Nanobody substitutions against a PemK-like protein

The target was a PemK-like protein from Parabacteroides.

Target sequence: MKVHQRDIIEVNYLFPDGTTKPHMAIVVSNDELQETEDFFYIAMISSKNYNPQYTYPLDNEMLTKPLSKKSYVICQLIGGYTERDVVKICSRIKSPAFQEVIEKIKQTIF

Starting nanobody, numbered sequentially along the chain: EVQLVESGGGVVQPGGSLRLSCVASRIDFPKRRMAWYRQTPGNQRDWLATIYIAGDTLYADSVKGRFTVSRDNAKNTVYLQMNSLRPEDTALYYCRDSTYDYWGQGTLVTVSS

Predicted structure:
Amino acid sequence: MKVHQRDIIEVNYLFPDGTTKPHMAIVVSNDELQETEDFFYIAMISSKNYNPQYTYPLDNEMLTKPLSKKSYVICQLIGGYTERDVVKICSRIKSPAFQEVIEKIKQTIF
Amino acid sequence: EVQLVESGGGVVQPGGSLRLSCVASRIDFPKRRMAWYRQTPGNQRDWLATIYIAGDTLYADSVKGRFTVSRDNAKNTVYLQMNSLRPEDTALYYCRDSTYDYWGQGTLVTVSS
Repeated sequence: MKVHQRDIIEVNYLFPDGTTKPHMAIVVSNDELQETEDFFYIAMISSKNYNPQYTYPLDNEMLTKPLSKKSYVICQLIGGYTERDVVKICSRIKSPAFQEVIEKIKQTIF
Repeated sequence: EVQLVESGGGVVQPGGSLRLSCVASRIDFPKRRMAWYRQTPGNQRDWLATIYIAGDTLYADSVKGRFTVSRDNAKNTVYLQMNSLRPEDTALYYCRDSTYDYWGQGTLVTVSS
């Protein structure tokens, strides 16, 4: 299943214990990466605000479809995935909010 | 402690205009996503407008074209310019720091002939 930058997806997420489970995530990489290398980067989304210093809170007005729970982009949890890992596309974040997600990732990691 | 203080509410006739202000204190205001909401008795707060850190704006369909949100980072202030007011715009208007979910106490707008 092809995805696009700013898509909020459910992906078969690889956890540190080696298990994989469906989990919410946001596609952060540009579309050209997926076209050329057949993978894309995500940041994890959680309903838990584990460390507010590194999270970006999501509000429903910034989404094309609302989420069922108050959710946060976990900006330190970046991972590479492929189209085979995608369970479904759930929503999409609007561009002004996405620019802030990218800035938060930049401040968190770099 | 964080404070958000709304002002500029009042009574206006239909078709009139008001400008609401929200002054923030004890926050890093230039780094906050700010929003306006309104509430009528017995109802949930309705989202109206958001202004992002870089100044991009987003509006609810019910107010698009009539309301304008803006910010002045030097004054720690977010504004809501309300034009072409209608009786259904009568409500208590709240400002919100959407980054950390802080709320003001509200300012009342009444639109009546």

All structures and binding effects described here were computed, and experiments might show something different.

Trial 1 made Arg96→His in the binder's CDR3, where the arginine formed a salt bridge with target Asp59 and lay near the like charge of target Lys70. Relative to the starting design, this was predicted to be very harmful. No reliable pose emerged, perhaps because the shorter, mostly neutral histidine could not sustain the salt bridge.

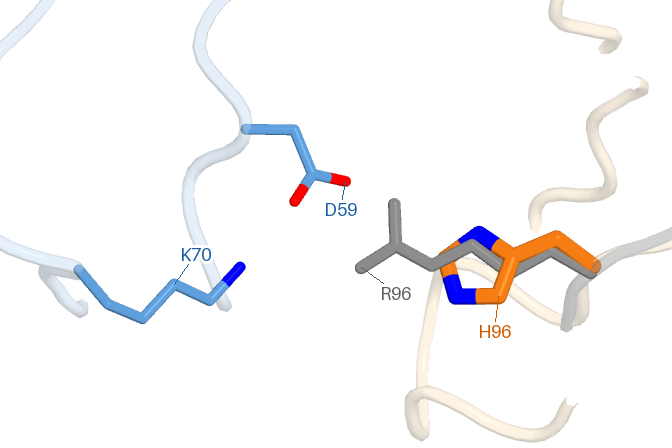
Arg96→His laid onto the earlier pose, with the old side chain gray, the new one orange, and target Asp59 and Lys70 blue. In every panel, a dashed line is a polar contact in that particular model; the text follows the consensus of the predictions, so the two can differ.

In trial 2, Tyr52→Gly removed a CDR2 ring that rested against Pro96, Ala97 and Glu100 on a target helix. The substitution was computed to be strongly unfavorable, and the binder could not be placed with confidence. Glycine presumably left that helical surface uncovered.

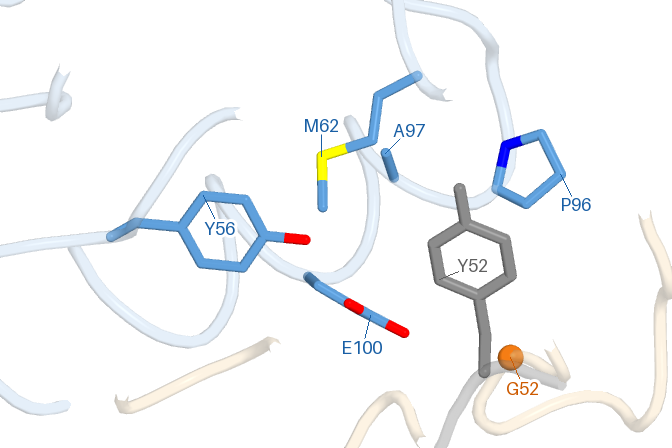
Tyr52→Gly with target Tyr56, Met62, Pro96, Ala97 and Glu100.

Trial 3 tested Leu58→Gln at a framework position touching target Glu61 and Lys94. It was predicted to be harmless but brought no gain, and was not kept. The glutamine hydrogen-bonded to the backbone of target Glu61, while binder Thr50 lost its hydrogen bond to that residue, so the two effects may have cancelled.

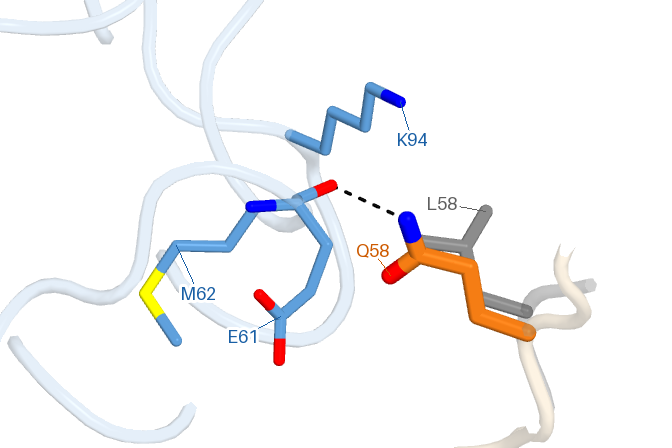
Leu58→Gln with target Glu61, Met62 and Lys94.

Trial 4, Thr50→Gly, replaced the CDR2 threonine that hydrogen-bonded to target Glu61. The change was computed to be unfavorable. The pose became uncertain, plausibly through loss of the hydroxyl or added backbone flexibility.

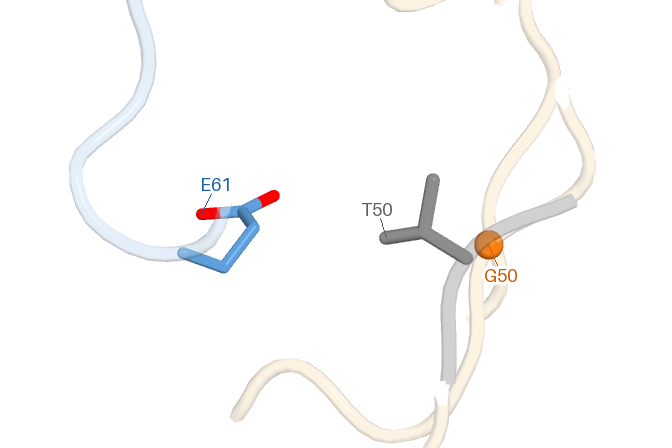
Thr50→Gly beside target Glu61.

Trial 5 made Tyr52→Lys, again replacing the ring that lay on target Pro96, Ala97 and Glu100. This was predicted to be very harmful, and no dependable pose was found. Although lysine could in principle pair with target Glu100, a flexible charged chain was probably a poor substitute for a broad ring.

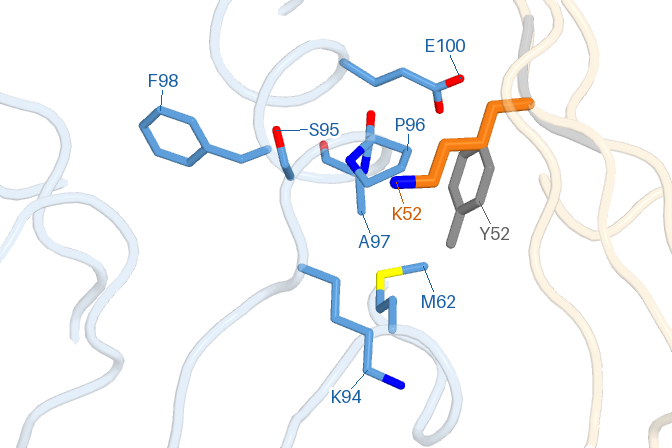
Tyr52→Lys laid onto the earlier pose, with target residues including Met62, Pro96, Ala97 and Glu100.

In trial 6, Asp56→Tyr altered a CDR2 residue in contact with target Pro96. The result was computed to be unfavorable. The binder's placement was uncertain, and either the added bulk or the lost negative charge could have been responsible.

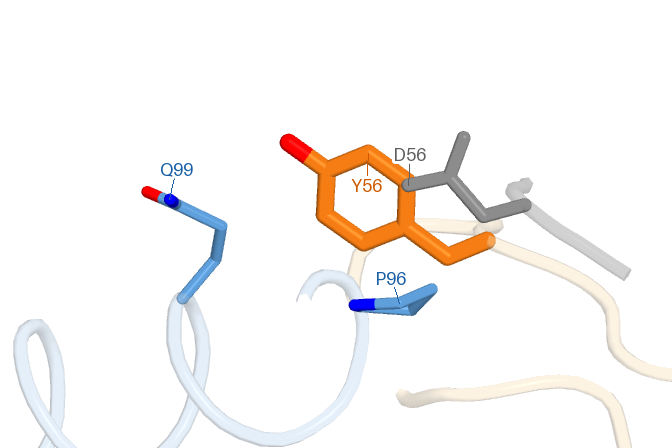
Asp56→Tyr with target Pro96 and Gln99.

Trial 7 tried Asp56→Glu at the same contact with target Pro96. It was predicted to be harmless, with no advantage, so aspartate stayed. Glutamate still touched the proline, suggesting that the site had room for a slightly longer acid.

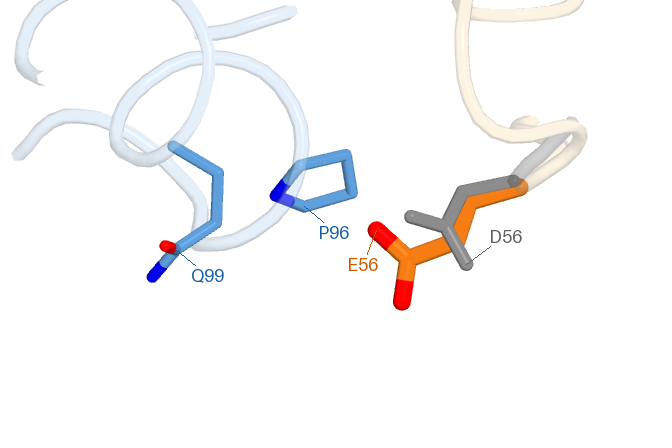
Asp56→Glu with target Pro96 and Gln99.

Trial 8 introduced Ile53→His in CDR2, where isoleucine leaned on target Glu100 and hydrogen-bonded to it through the binder's backbone. The effect was computed to be about neutral, and the starting design remained the running best. Histidine kept both interactions, as might be expected when the hydrogen bond needs no particular side chain.

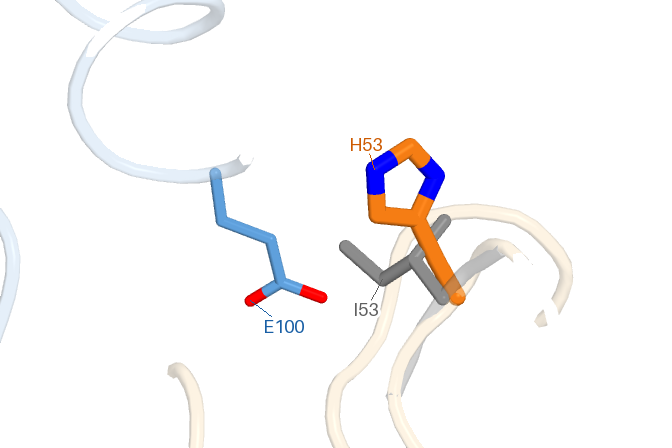
Ile53→His beside target Glu100.

Trial 9 made Thr99→Ile in CDR3, where threonine only grazed target Pro57. This was predicted to be very helpful, and the variant became the running best. Isoleucine also made only glancing contact with the proline, so the contacts did not explain the gain. A more hydrophobic side chain may simply have suited the surroundings.

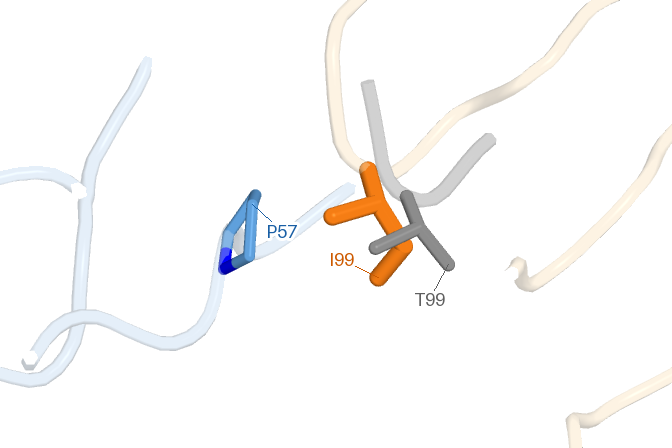
Thr99→Ile beside target Pro57.

With Ile99 carried forward, trial 10 tested Arg33→Ile in CDR1. In the running best, this arginine hydrogen-bonded to target Tyr56 and the backbone of Pro57, formed a salt bridge with Asp59, lay against Met62 and sat near the positive Lys70. Its replacement was computed to be strongly unfavorable and left no trustworthy pose. A short, nonpolar side chain presumably could not replace that polar network.

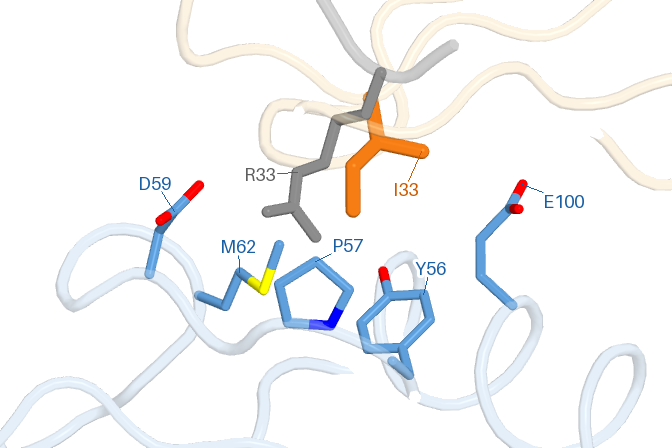
Arg33→Ile with target Tyr56, Pro57, Asp59, Met62 and Glu100.

In trial 11, Ile99→Arg put a long, charged side chain where isoleucine brushed target Pro57. It was predicted to be very harmful. The complex could not be modelled reliably, but repulsion from nearby target Lys104 and loss of hydrophobic character were both possible causes.

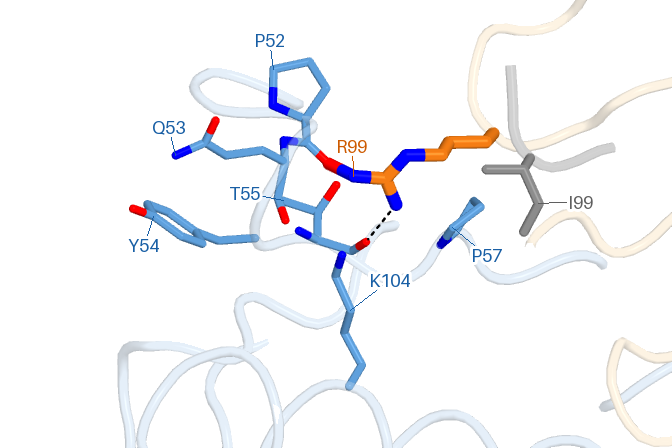
Ile99→Arg with target residues including Pro52, Pro57 and Lys104.

Trial 12, Arg33→Tyr, exchanged the arginine contacting target Tyr56, Pro57, Asp59 and Met62 for an aromatic residue. This was computed to be highly unfavorable, with no convincing pose. Tyrosine can hydrogen-bond, but the site seemed to need arginine's charge and its ability to donate to several partners at once.

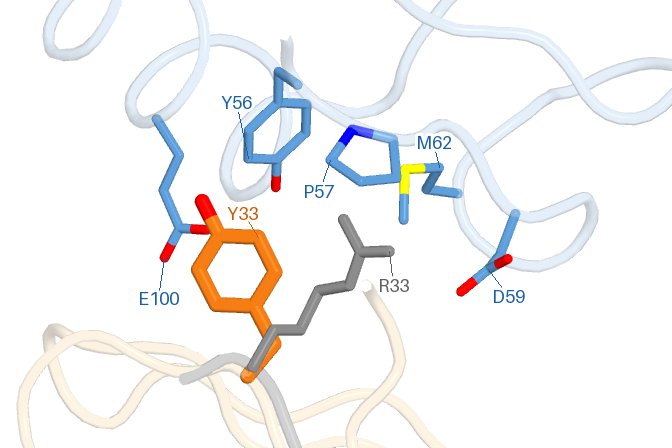
Arg33→Tyr laid onto the earlier pose, with target Tyr56, Pro57, Asp59, Met62 and Glu100.

Trial 13 made Ser98→Lys in CDR3, where serine lightly touched target Pro57 and Asp59. The substitution was predicted to be very harmful, and the binding arrangement was left unresolved. Despite the nearby target acid, there may have been too little room for lysine, or too much positive charge already from binder Arg33 and Arg96.

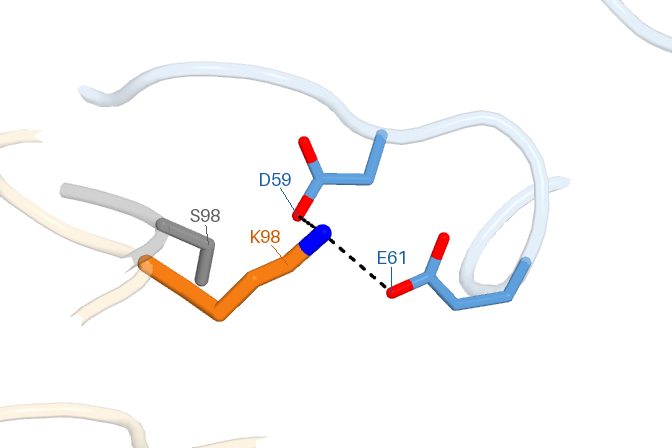
Ser98→Lys with target Asp59 and Glu61.

In trial 14, Tyr52→Phe took the hydroxyl off the ring covering target Pro96, Ala97 and Glu100. It was computed to be favorable and joined Ile99 in the running best. Phenylalanine kept those contacts and also reached target Met62, while binder Leu58 gained packing against target Met62 and Lys94 relative to the previous running best. The less polar ring probably settled more easily against the methionine.

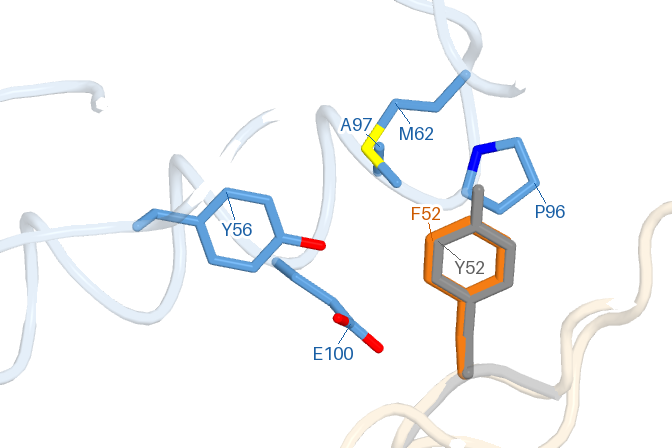
Tyr52→Phe with target Tyr56, Met62, Pro96, Ala97 and Glu100.

Trial 15 tested Arg96→Pro, replacing the arginine that paired with target Asp59 near target Lys70. This was predicted to be harmful. The binder adopted a different pose, in which the new proline had no consistent contact with the target. Loss of the salt bridge likely mattered, and proline may also have reshaped CDR3.

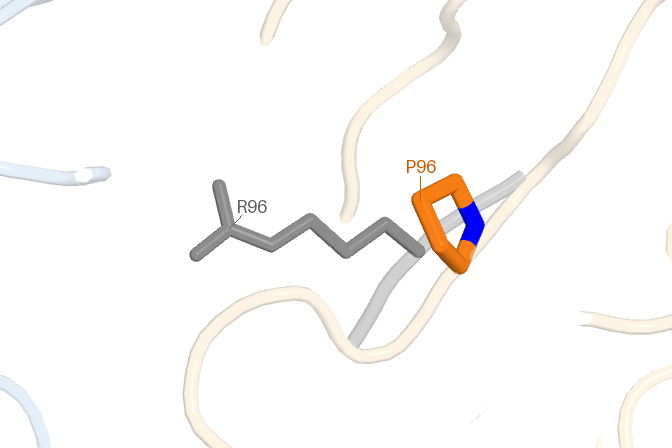
Arg96→Pro with the old binder laid onto the new pose and no target residue close enough to draw.

Trial 16 placed Ile99→Lys at the light contact with target Pro57. The change was computed to be strongly unfavorable. The new lysine sat near target Lys104, and although binder Ser98 gained a hydrogen bond to target Asp59 and binder Arg33 was no longer close to target Lys70, binder Phe52 and Leu58 both lost contact with target Met62. Charge repulsion would fit both this result and the earlier one with arginine.

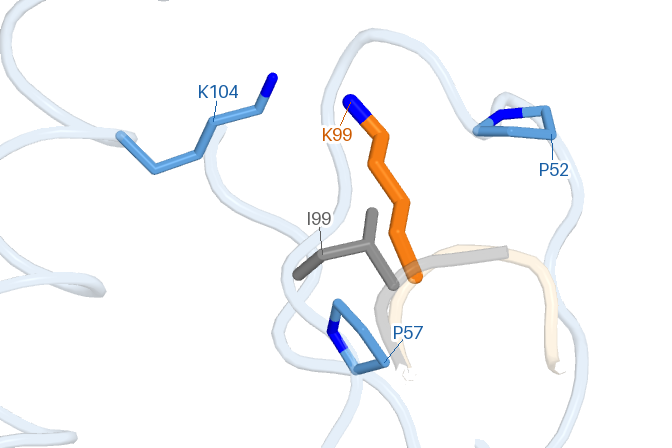
Ile99→Lys with target Pro52, Pro57 and Lys104.

Trial 17 made Ile53→Met at the residue that met target Glu100 through packing and a backbone hydrogen bond. It was predicted to be helpful and was carried forward with Phe52 and Ile99. Methionine preserved both interactions, and binder Ile99 now also rested against target Tyr56. The unbranched chain may have let the binder seat itself a little differently, though the local contacts showed no clear cause.

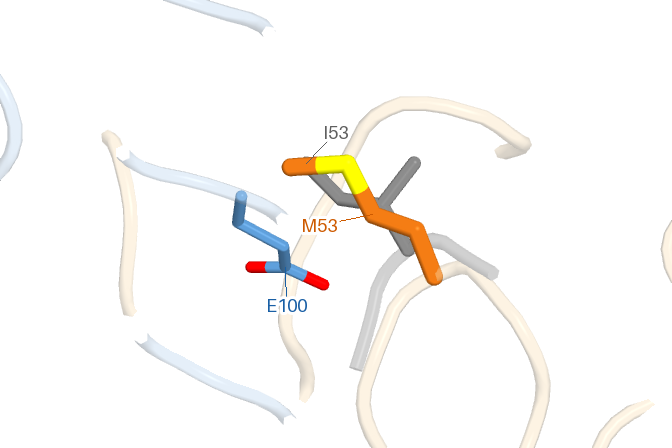
Ile53→Met beside target Glu100.

In trial 18, Asp56→Met swapped the acid touching target Pro96 for a nonpolar chain. This was computed to be unfavorable. Methionine still touched the proline, so the contacts did not account for the decline. Together with the tyrosine and glutamate variants, it suggested a preference for negative charge here.

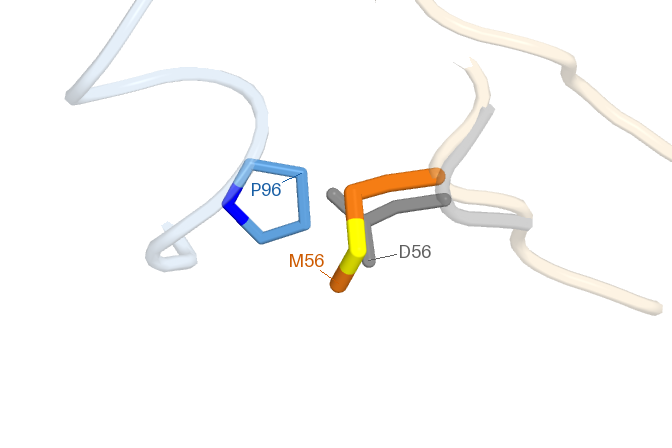
Asp56→Met beside target Pro96.

Trial 19, Phe52→Lys, replaced the ring lying across target Met62, Pro96, Ala97 and Glu100. It was predicted to be very harmful and gave no reliable pose. As with the earlier glycine and lysine variants, loss of aromatic packing was the likely reason.

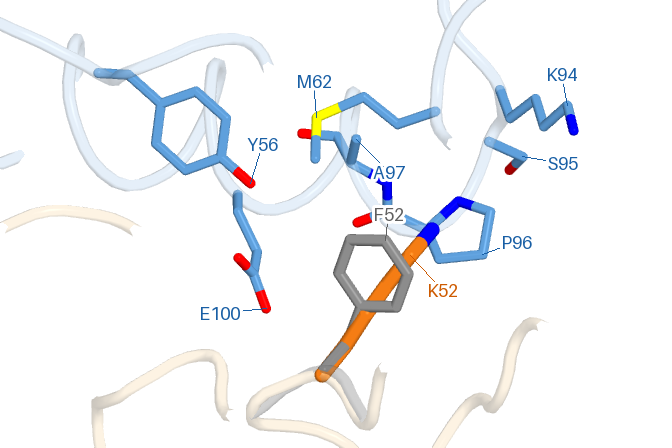
Phe52→Lys laid onto the earlier pose, with target residues including Met62, Pro96, Ala97 and Glu100.

The best design overall carried Tyr52→Phe, Ile53→Met and Thr99→Ile. It was computed to be far more favorable than the start, and its interface was predicted with confidence.

Final sequence: EVQLVESGGGVVQPGGSLRLSCVASRIDFPKRRMAWYRQTPGNQRDWLATIFMAGDTLYADSVKGRFTVSRDNAKNTVYLQMNSLRPEDTALYYCRDSIYDYWGQGTLVTVSS

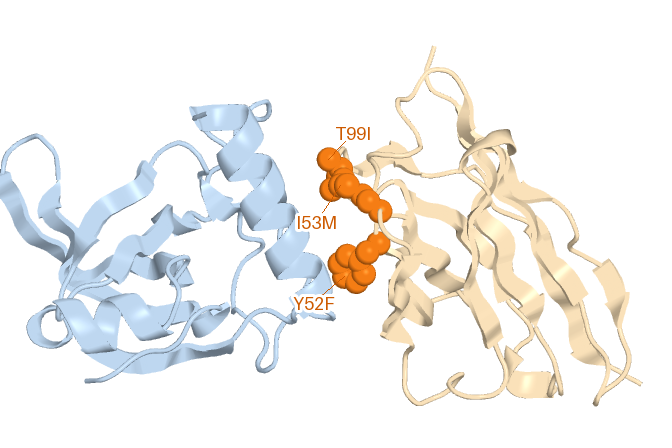
The whole final complex, with the target pale blue, the binder pale orange, and the changed side chains Phe52, Met53 and Ile99 as orange spheres.

The predictions favored a binder that met target Asp59 with arginines at positions 33 and 96, with Arg33 also hydrogen-bonding to the target strand at Tyr56 and Pro57. They favored an aromatic ring at binder position 52, preferably phenylalanine, over target Met62 and the helix bearing Pro96, Ala97 and Glu100. Binder Thr50, Leu58 and the untested Trp47 supported the interface around target Glu61. Among the residues tried, the binder did best with methionine at 53, an acid at 56, the small serine at 98 and hydrophobic isoleucine at 99. The changes to avoid, by these predictions, were replacing either arginine, removing the ring at 52, trimming Thr50 to glycine, giving up the acid at 56, and adding positive charge at 98 or 99.